# Side-chain swaps in a nanobody against a buckwheat 2S albumin

The target was the 2S seed storage albumin protein of *Fagopyrum tataricum*.

Target sequence: RDEGFDLGETQMSSKCTRQVKMMEPELVKCNRYIAMDIMDDKYEEALSRIQGEGCESEEKFLRGCCVAMKEMEDECVCEWMKMMVENQKGRIGETLMRKGIRDLKELPNKCGISEMECHSRGNWYYV

Starting nanobody, numbered sequentially: QVQLVESGGGLVQAGGSLRLSCAASGFTISNAVIAWFRRAPGKEREFVAAINGGTGATFYTDSVKGRFTISRDHAKNTVSLQMNSLRPEDTAVYYCATLSKYFFAPYWGQGTRVTVSA

A model of the two together, with the target as the first chain:
Amino acid sequence: RDEGFDLGETQMSSKCTRQVKMMEPELVKCNRYIAMDIMDDKYEEALSRIQGEGCESEEKFLRGCCVAMKEMEDECVCEWMKMMVENQKGRIGETLMRKGIRDLKELPNKCGISEMECHSRGNWYYV
Amino acid sequence: QVQLVESGGGLVQAGGSLRLSCAASGFTISNAVIAWFRRAPGKEREFVAAINGGTGATFYTDSVKGRFTISRDHAKNTVSLQMNSLRPEDTAVYYCATLSKYFFAPYWGQGTRVTVSA
């Protein structure tokens, strides 16, 4: 149970809340993928070892992440990305935040999903 | 609001001991992985030790294994790093971090300085 990091602040619609919850195991792999790109390998190694998970490649994390990108409606992927940005805003340095946002925006394209643009009140790229 | 506050750093001679403490607020350590990292002058930040706050499982980098012990205290919501047999190469700023699969980057404390003199 992850009550200490309450991600249950849902400004999302009921539909998108259900999709995020259903795809949570795959969406977590998106975060692992981004972490490997923006943090050094020692951060990911530590997380894998202490949680009892085997070492997994960047490619394997992306593959799992792409399951969620393909199964969820574009609207709900966009709301999930916005939630990720909001949950980390003010909690990490601006440089890492900017790199994380860049990687979030590129996830659909890396998964072969072209032309997904997230327009929450016009533009989600406001952070 | 998630917050991590390190304490216990200082000056110590080689062979000596120090105990670092990481006080957590805004979350319960039983739901998190807490790690110590360190950054020596002119070097990259490196992993030292981690503990799963829920299971108690621990992991150490090779250079500190047998000398450092990470532990948790649920009542105080703190994680400690007992550092024994200190060497000059252990000199660094030590950071407490919470590691979570729900964030793409760790949440860091401000650091506490450890200086080990020859």

All structures, and whether each swap helped or hurt binding, were computed predictions that were not checked by experiment.

## 1. F27K, N52Y and S100W

The variant combining F27K, N52Y and S100W ranked lower than the starting design, which remained the running best. F27 in CDR1 had rested against target F5, while N52 in CDR2 and S100 in CDR3 had only grazed target I50 and F5, respectively. The variant could not be placed reliably, so lost aromatic packing and crowding by the larger rings were only possible explanations.

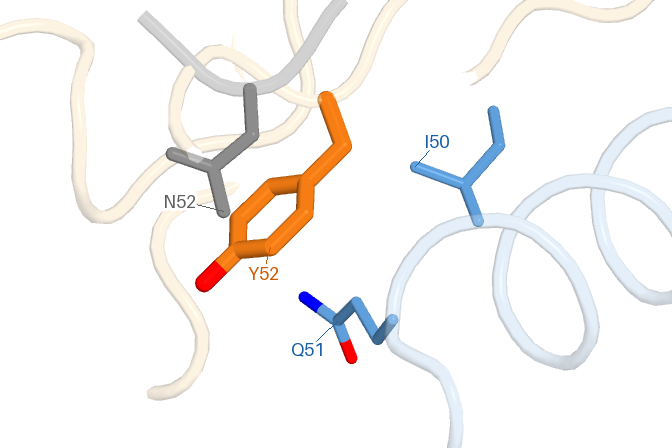
N52Y near target I50 and Q51, with the old side chain in gray, the new one in orange and target residues in blue. In every panel, a dashed line is a polar contact in that particular model; only those that persist from model to model count as bonds in the text.

## 2. N31K, F103H and F104Q

With N31K in CDR1 and F103H and F104Q in CDR3, predicted affinity decreased. Binder N31 had been peripheral, but F103 had lain against target F5, N87 and Q88, and F104 had occupied a pocket including target I34, I38, I92 and L104. No dependable pose emerged, although a polar glutamine would be expected to suit that hydrophobic pocket poorly.

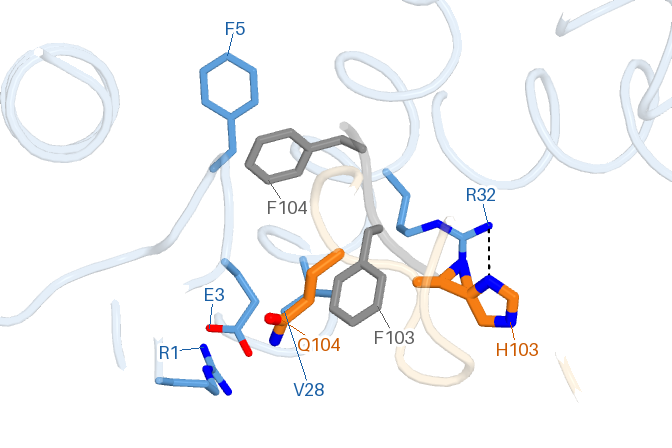
F104Q and F103H near target E3, F5 and V28, with the old binder laid onto the new pose.

## 3. F104V and P106M

The CDR3 swaps F104V and P106M came out behind in the prediction. They replaced both the ring in the pocket and the proline that had met target M39 and Y43, and the new contacts were uncertain. Valine may have been too short for the pocket despite being hydrophobic, but its effect could not be separated from that of P106M.

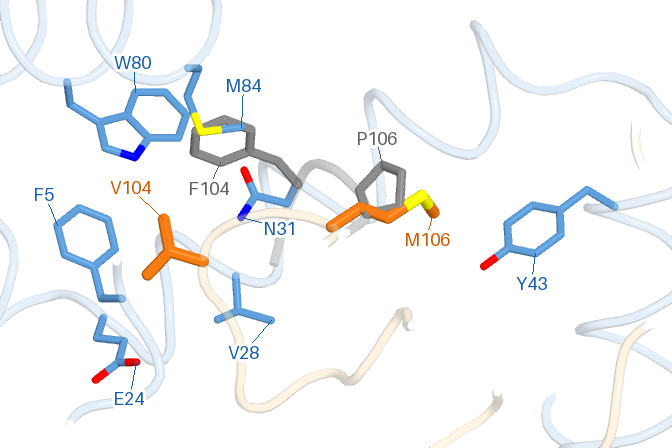
F104V and P106M near target N31, Y43 and M84, with the old binder superimposed on the new pose.

## 4. Y102L and A105W

Introducing Y102L and A105W into CDR3 left predicted affinity about the same, and the starting design was kept. Y102 had touched target L7, while A105 had contacted target I92 and hydrogen-bonded through its backbone to target Q88. The modelled pose was too uncertain to show how the bulky tryptophan was accommodated.

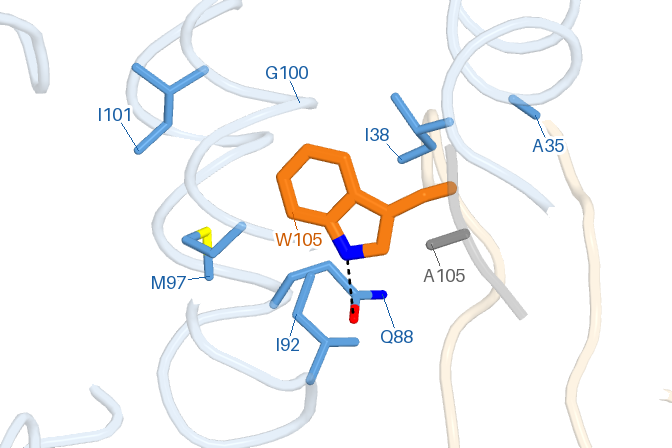
A105W among target I38, Q88, I92 and M97.

## 5. K101R and F103A

The CDR3 pair K101R and F103A gave a better predicted binder, which became the running best. R101 preserved the lysine's contact with target V28 and its backbone hydrogen bond to target N31. A103 gave up the ring's packing and only brushed target N31, M84 and Q88. Elsewhere, binder N31 gained a hydrogen bond to target E3, and binder Y102 reached target G4. Removing the ring may have let the loops settle differently, although neither swap was tested alone.

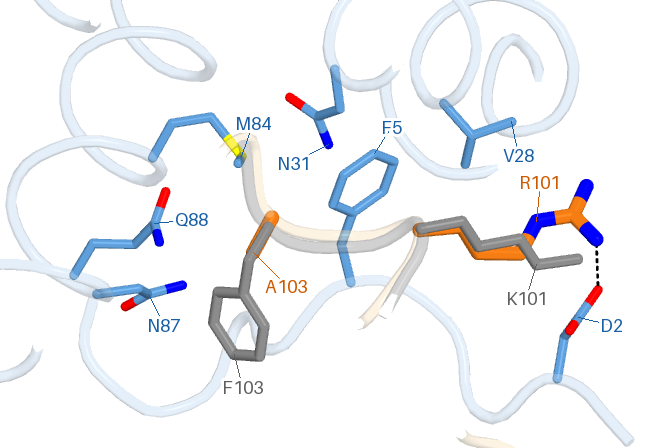
F103A and K101R beside target F5, V28, N31 and Q88.

## 6. L99F and F104T

Predicted affinity decreased sharply with L99F and F104T in CDR3. L99 had sat against target Y43 and L47, and F104 had still filled its pocket. No reliable arrangement was found for the variant. A small, polar threonine plausibly left the pocket underfilled, and a ring at binder position 99 may have added crowding.

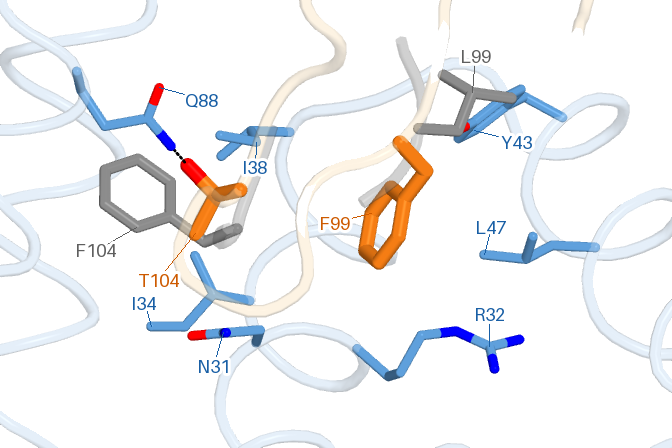
F104T and L99F with target I34, I38, Y43 and L47.

## 7. I51F, A57V and P106L

A variant carrying I51F and A57V in CDR2 and P106L in CDR3 ranked lower than the running best. Binder residue 51 lost its faint contact with target I50, and residue 57 moved from target I50 to E53. L106 kept target M39 but exchanged Y43 for L47. The whole pose shifted, suggesting that the added bulk did not fit the earlier arrangement.

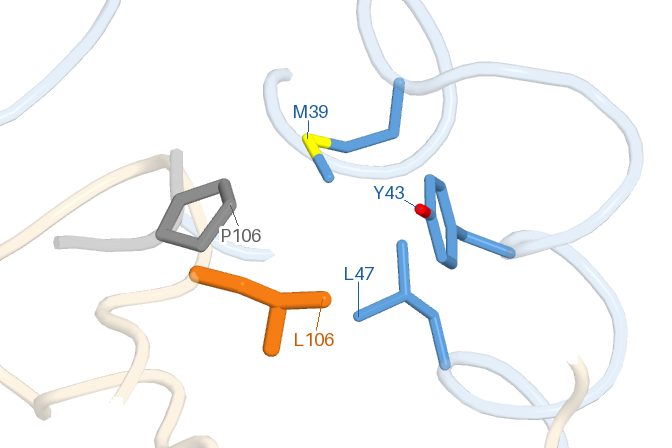
P106L beside target M39, Y43 and L47.

## 8. A57S and R101K

A57S together with the reversion R101K came out about level in the prediction and was not retained. Serine lay against target I50 as alanine had. K101 traded target V28 for a salt bridge with target E24, while binder N31 lost its hydrogen bond to target E3, so gains and losses may have cancelled.

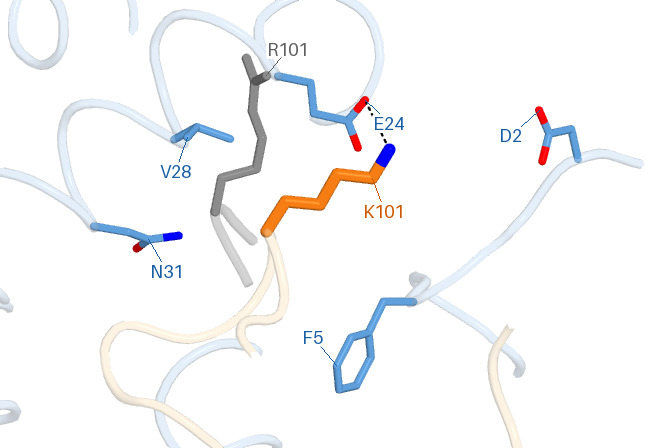
R101K near target E24, V28 and N31.

## 9. T28R and N31Q

The CDR1 swaps T28R and N31Q probably made a poorer predicted binder. R28 just reached target D2, where threonine had made no stable contact, and the longer amide of Q31 hydrogen-bonded to target D2 instead of E3. In CDR2, N52 lost its hydrogen bond to the backbone of target I50, which may have outweighed the new contacts.

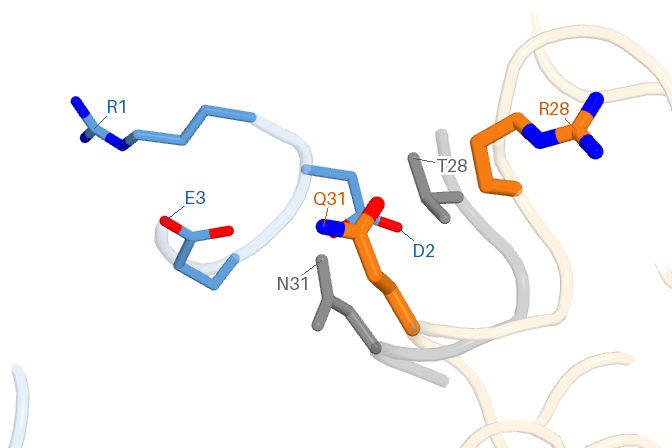
N31Q and T28R alongside target R1, D2 and E3.

## 10. N31T and F104W

Pairing N31T with F104W decreased predicted affinity. T31 hydrogen-bonded to target D2 in place of E3. W104 still occupied the hydrophobic pocket and formed a hydrogen bond to target N31, but lacked the backbone hydrogen bond to target Q88. Binder F37 also left target Y43, so the cost could have arisen at several sites.

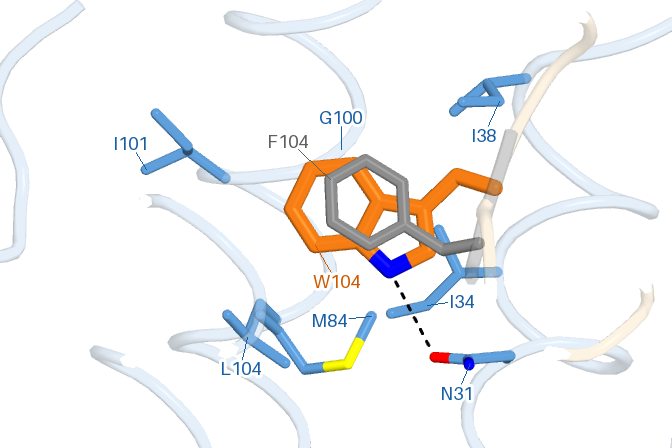
F104W among target N31, I34, M84 and L104.

## 11. Y102L and A105F

The variant with Y102L and A105F came out far behind in the prediction. Y102 had spanned target G4, F5, E24 and V28, whereas leucine met target L7 and made a backbone hydrogen bond to target N87. F105 added packing against target I38 and M97, but binder N31 lost target E3 and binder L99 lost target Y43. The extra hydrophobic contact apparently did not compensate for this rearrangement.

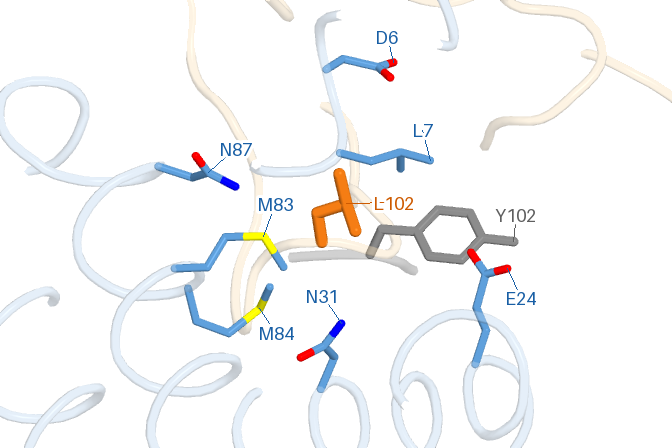
Y102L near target L7, E24 and N87.

## 12. A103S and A105F

A103S combined with A105F ranked lower than the running best. S103 gained a hydrogen bond to target Q88, while F105 lost its backbone bond to that residue and lay among target I38, I92, L96 and G100. The ring may have displaced the loop by encroaching on the pocket used by binder F104.

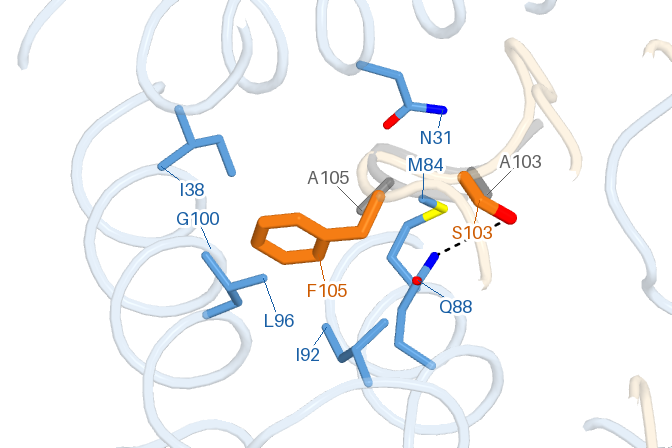
A105F and A103S with target I38, Q88, I92 and L96.

## 13. N31W and L99I

The swaps N31W and L99I produced a poorer predicted binder. W31 stayed against target E3 but lost the asparagine's hydrogen bond. I99 kept the leucine's partners, target Y43 and L47, although binder F37 lost Y43 and binder R101 lost target V28. The contacts did not reveal which swap was responsible.

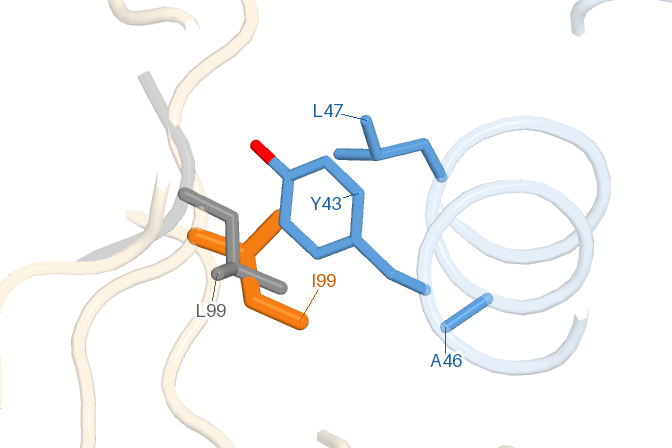
L99I beside target Y43, A46 and L47.

## 14. A57S and L99P

With A57S and L99P, predicted affinity increased, and this variant became the running best. S57 remained against target I50, and P99 only skimmed target Y43 and L47, where leucine had packed. The framework made new contacts: binder A35 met target Y43, F37 met target M39, and F47 formed a backbone hydrogen bond to target D40. A compact, rigid proline at the base of CDR3 may have let the framework approach, although this swap was not isolated.

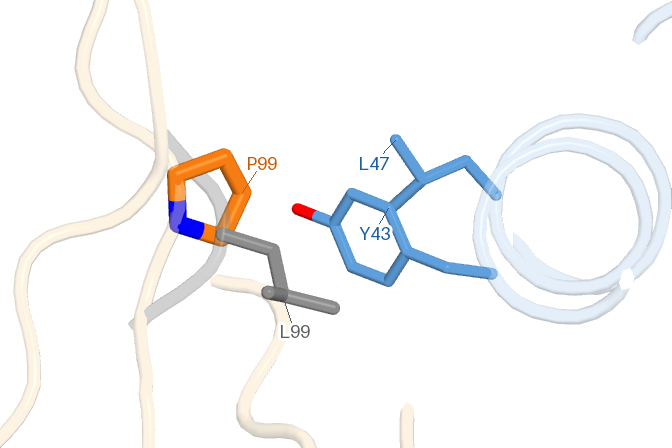
L99P next to target Y43 and L47.

## 15. F104W and A105S

The combination of F104W and A105S ranked about level with the running best and was not carried forward. W104 filled the pocket around target I34, I38 and G100, this time keeping the backbone hydrogen bond to target Q88. S105 lost the alanine's bond to Q88 and made only glancing contacts. The pocket thus appeared able to hold a larger aromatic ring, with no net benefit in this pairing.

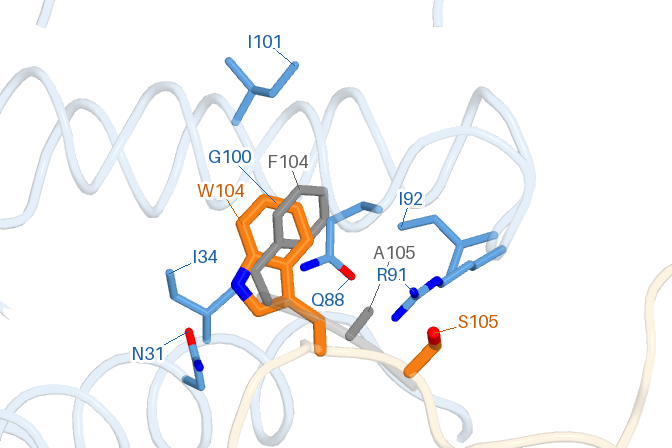
F104W and A105S among target I34, Q88, I92 and G100.

## 16. T55V, R101K and A103L

The variant bearing T55V, R101K and A103L came out slightly ahead in the prediction and became the running best. V55 in CDR2, like threonine, hardly reached target I50. K101 lost the arginine's contact with target V28 but retained the salt bridge to target E24. L103 kept target N87 and Q88 and extended to target F5, a suitable partner for a hydrophobic side chain. Binder S57 gained a hydrogen bond to the backbone of target I50, and binder D62 a salt bridge to target K42. Any of these additions could have supplied the small gain.

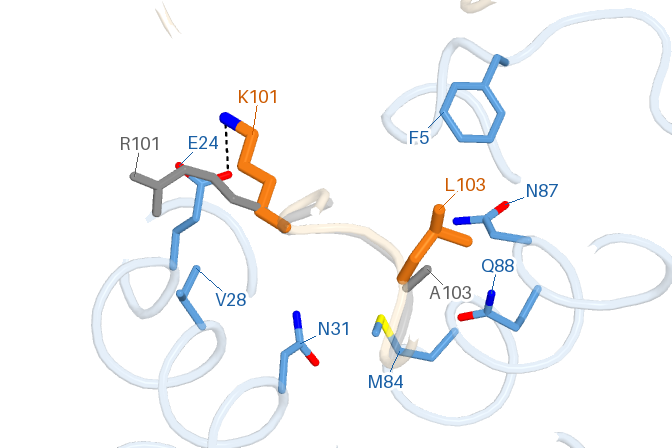
A103L and R101K near target F5, E24, N87 and Q88.

## 17. Y102M and A105N

Y102M with A105N gave a far poorer predicted binder. Binder residue 102 left target M83 and N87 for target E3, G4, F5 and V28. N105 hydrogen-bonded to the backbone of target R91, and the alanine's bond to target Q88 disappeared. Binder K101 no longer lay against target E24, and D62 lost its salt bridge to target K42, suggesting that the disturbance spread beyond CDR3.

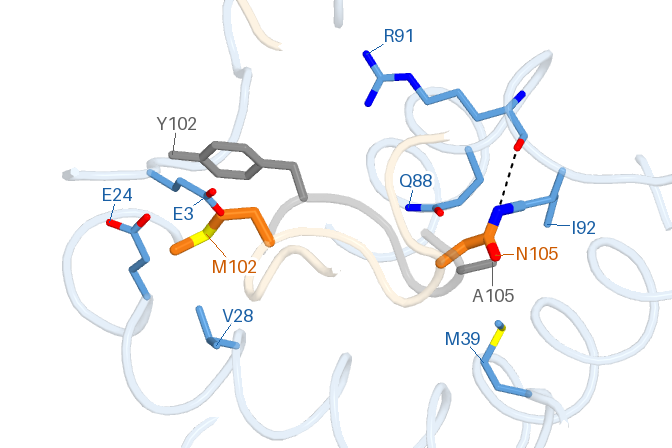
Y102M and A105N with target E3, V28, Q88 and R91.

## The resulting design

Variant 16 was the best overall and ranked far higher than the starting design. It carried T55V, A57S, L99P and F103L, with position 101 restored to lysine.

Final nanobody: QVQLVESGGGLVQAGGSLRLSCAASGFTISNAVIAWFRRAPGKEREFVAAINGGVGSTFYTDSVKGRFTISRDHAKNTVSLQMNSLRPEDTAVYYCATPSKYLFAPYWGQGTRVTVSA

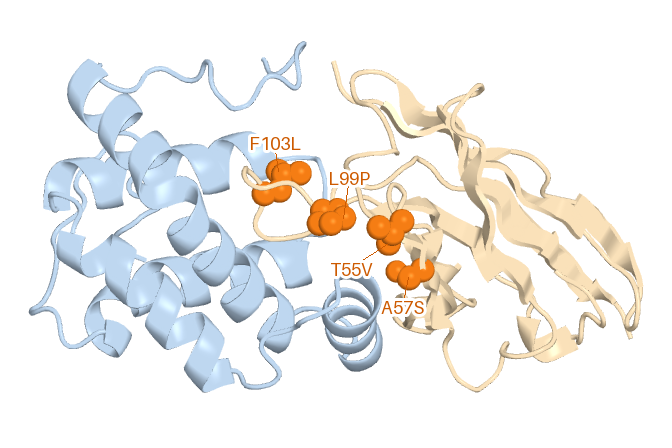
The final complex, with the target in pale blue, the binder in pale orange and side chains that differ from the start as orange spheres.

## What the predictions favored

The predictions favored an interface centered on CDR3, with an aromatic side chain at binder position 104 in the pocket lined by target I34, I38, M84, I92 and L104. Phenylalanine served well, and tryptophan was at best tolerated. Around it, the backbones of binder residues 101 to 105 hydrogen-bonded to target N31, N87 and Q88. The preferred loop had proline at 99, lysine or arginine at 101 facing target E24, tyrosine at 102, alanine or leucine at 103, alanine at 105, and proline at 106 against target M39 and Y43.

Beyond CDR3, the favored design placed small polar residues, N52 and S57, at the backbone of target I50, with binder V33 packed alongside. Its aromatic F37, F47 and F59 covered the target from M39 to R49, and its acidic D62 paired with target K42.

The predictions argued against small or polar residues at binder position 104 and added bulk in CDR2 at 51, 52 or 57. No variant replacing binder N31, Y102, A105 or P106 ranked higher. Because swaps were always made in groups, these preferences remained inferences from combinations.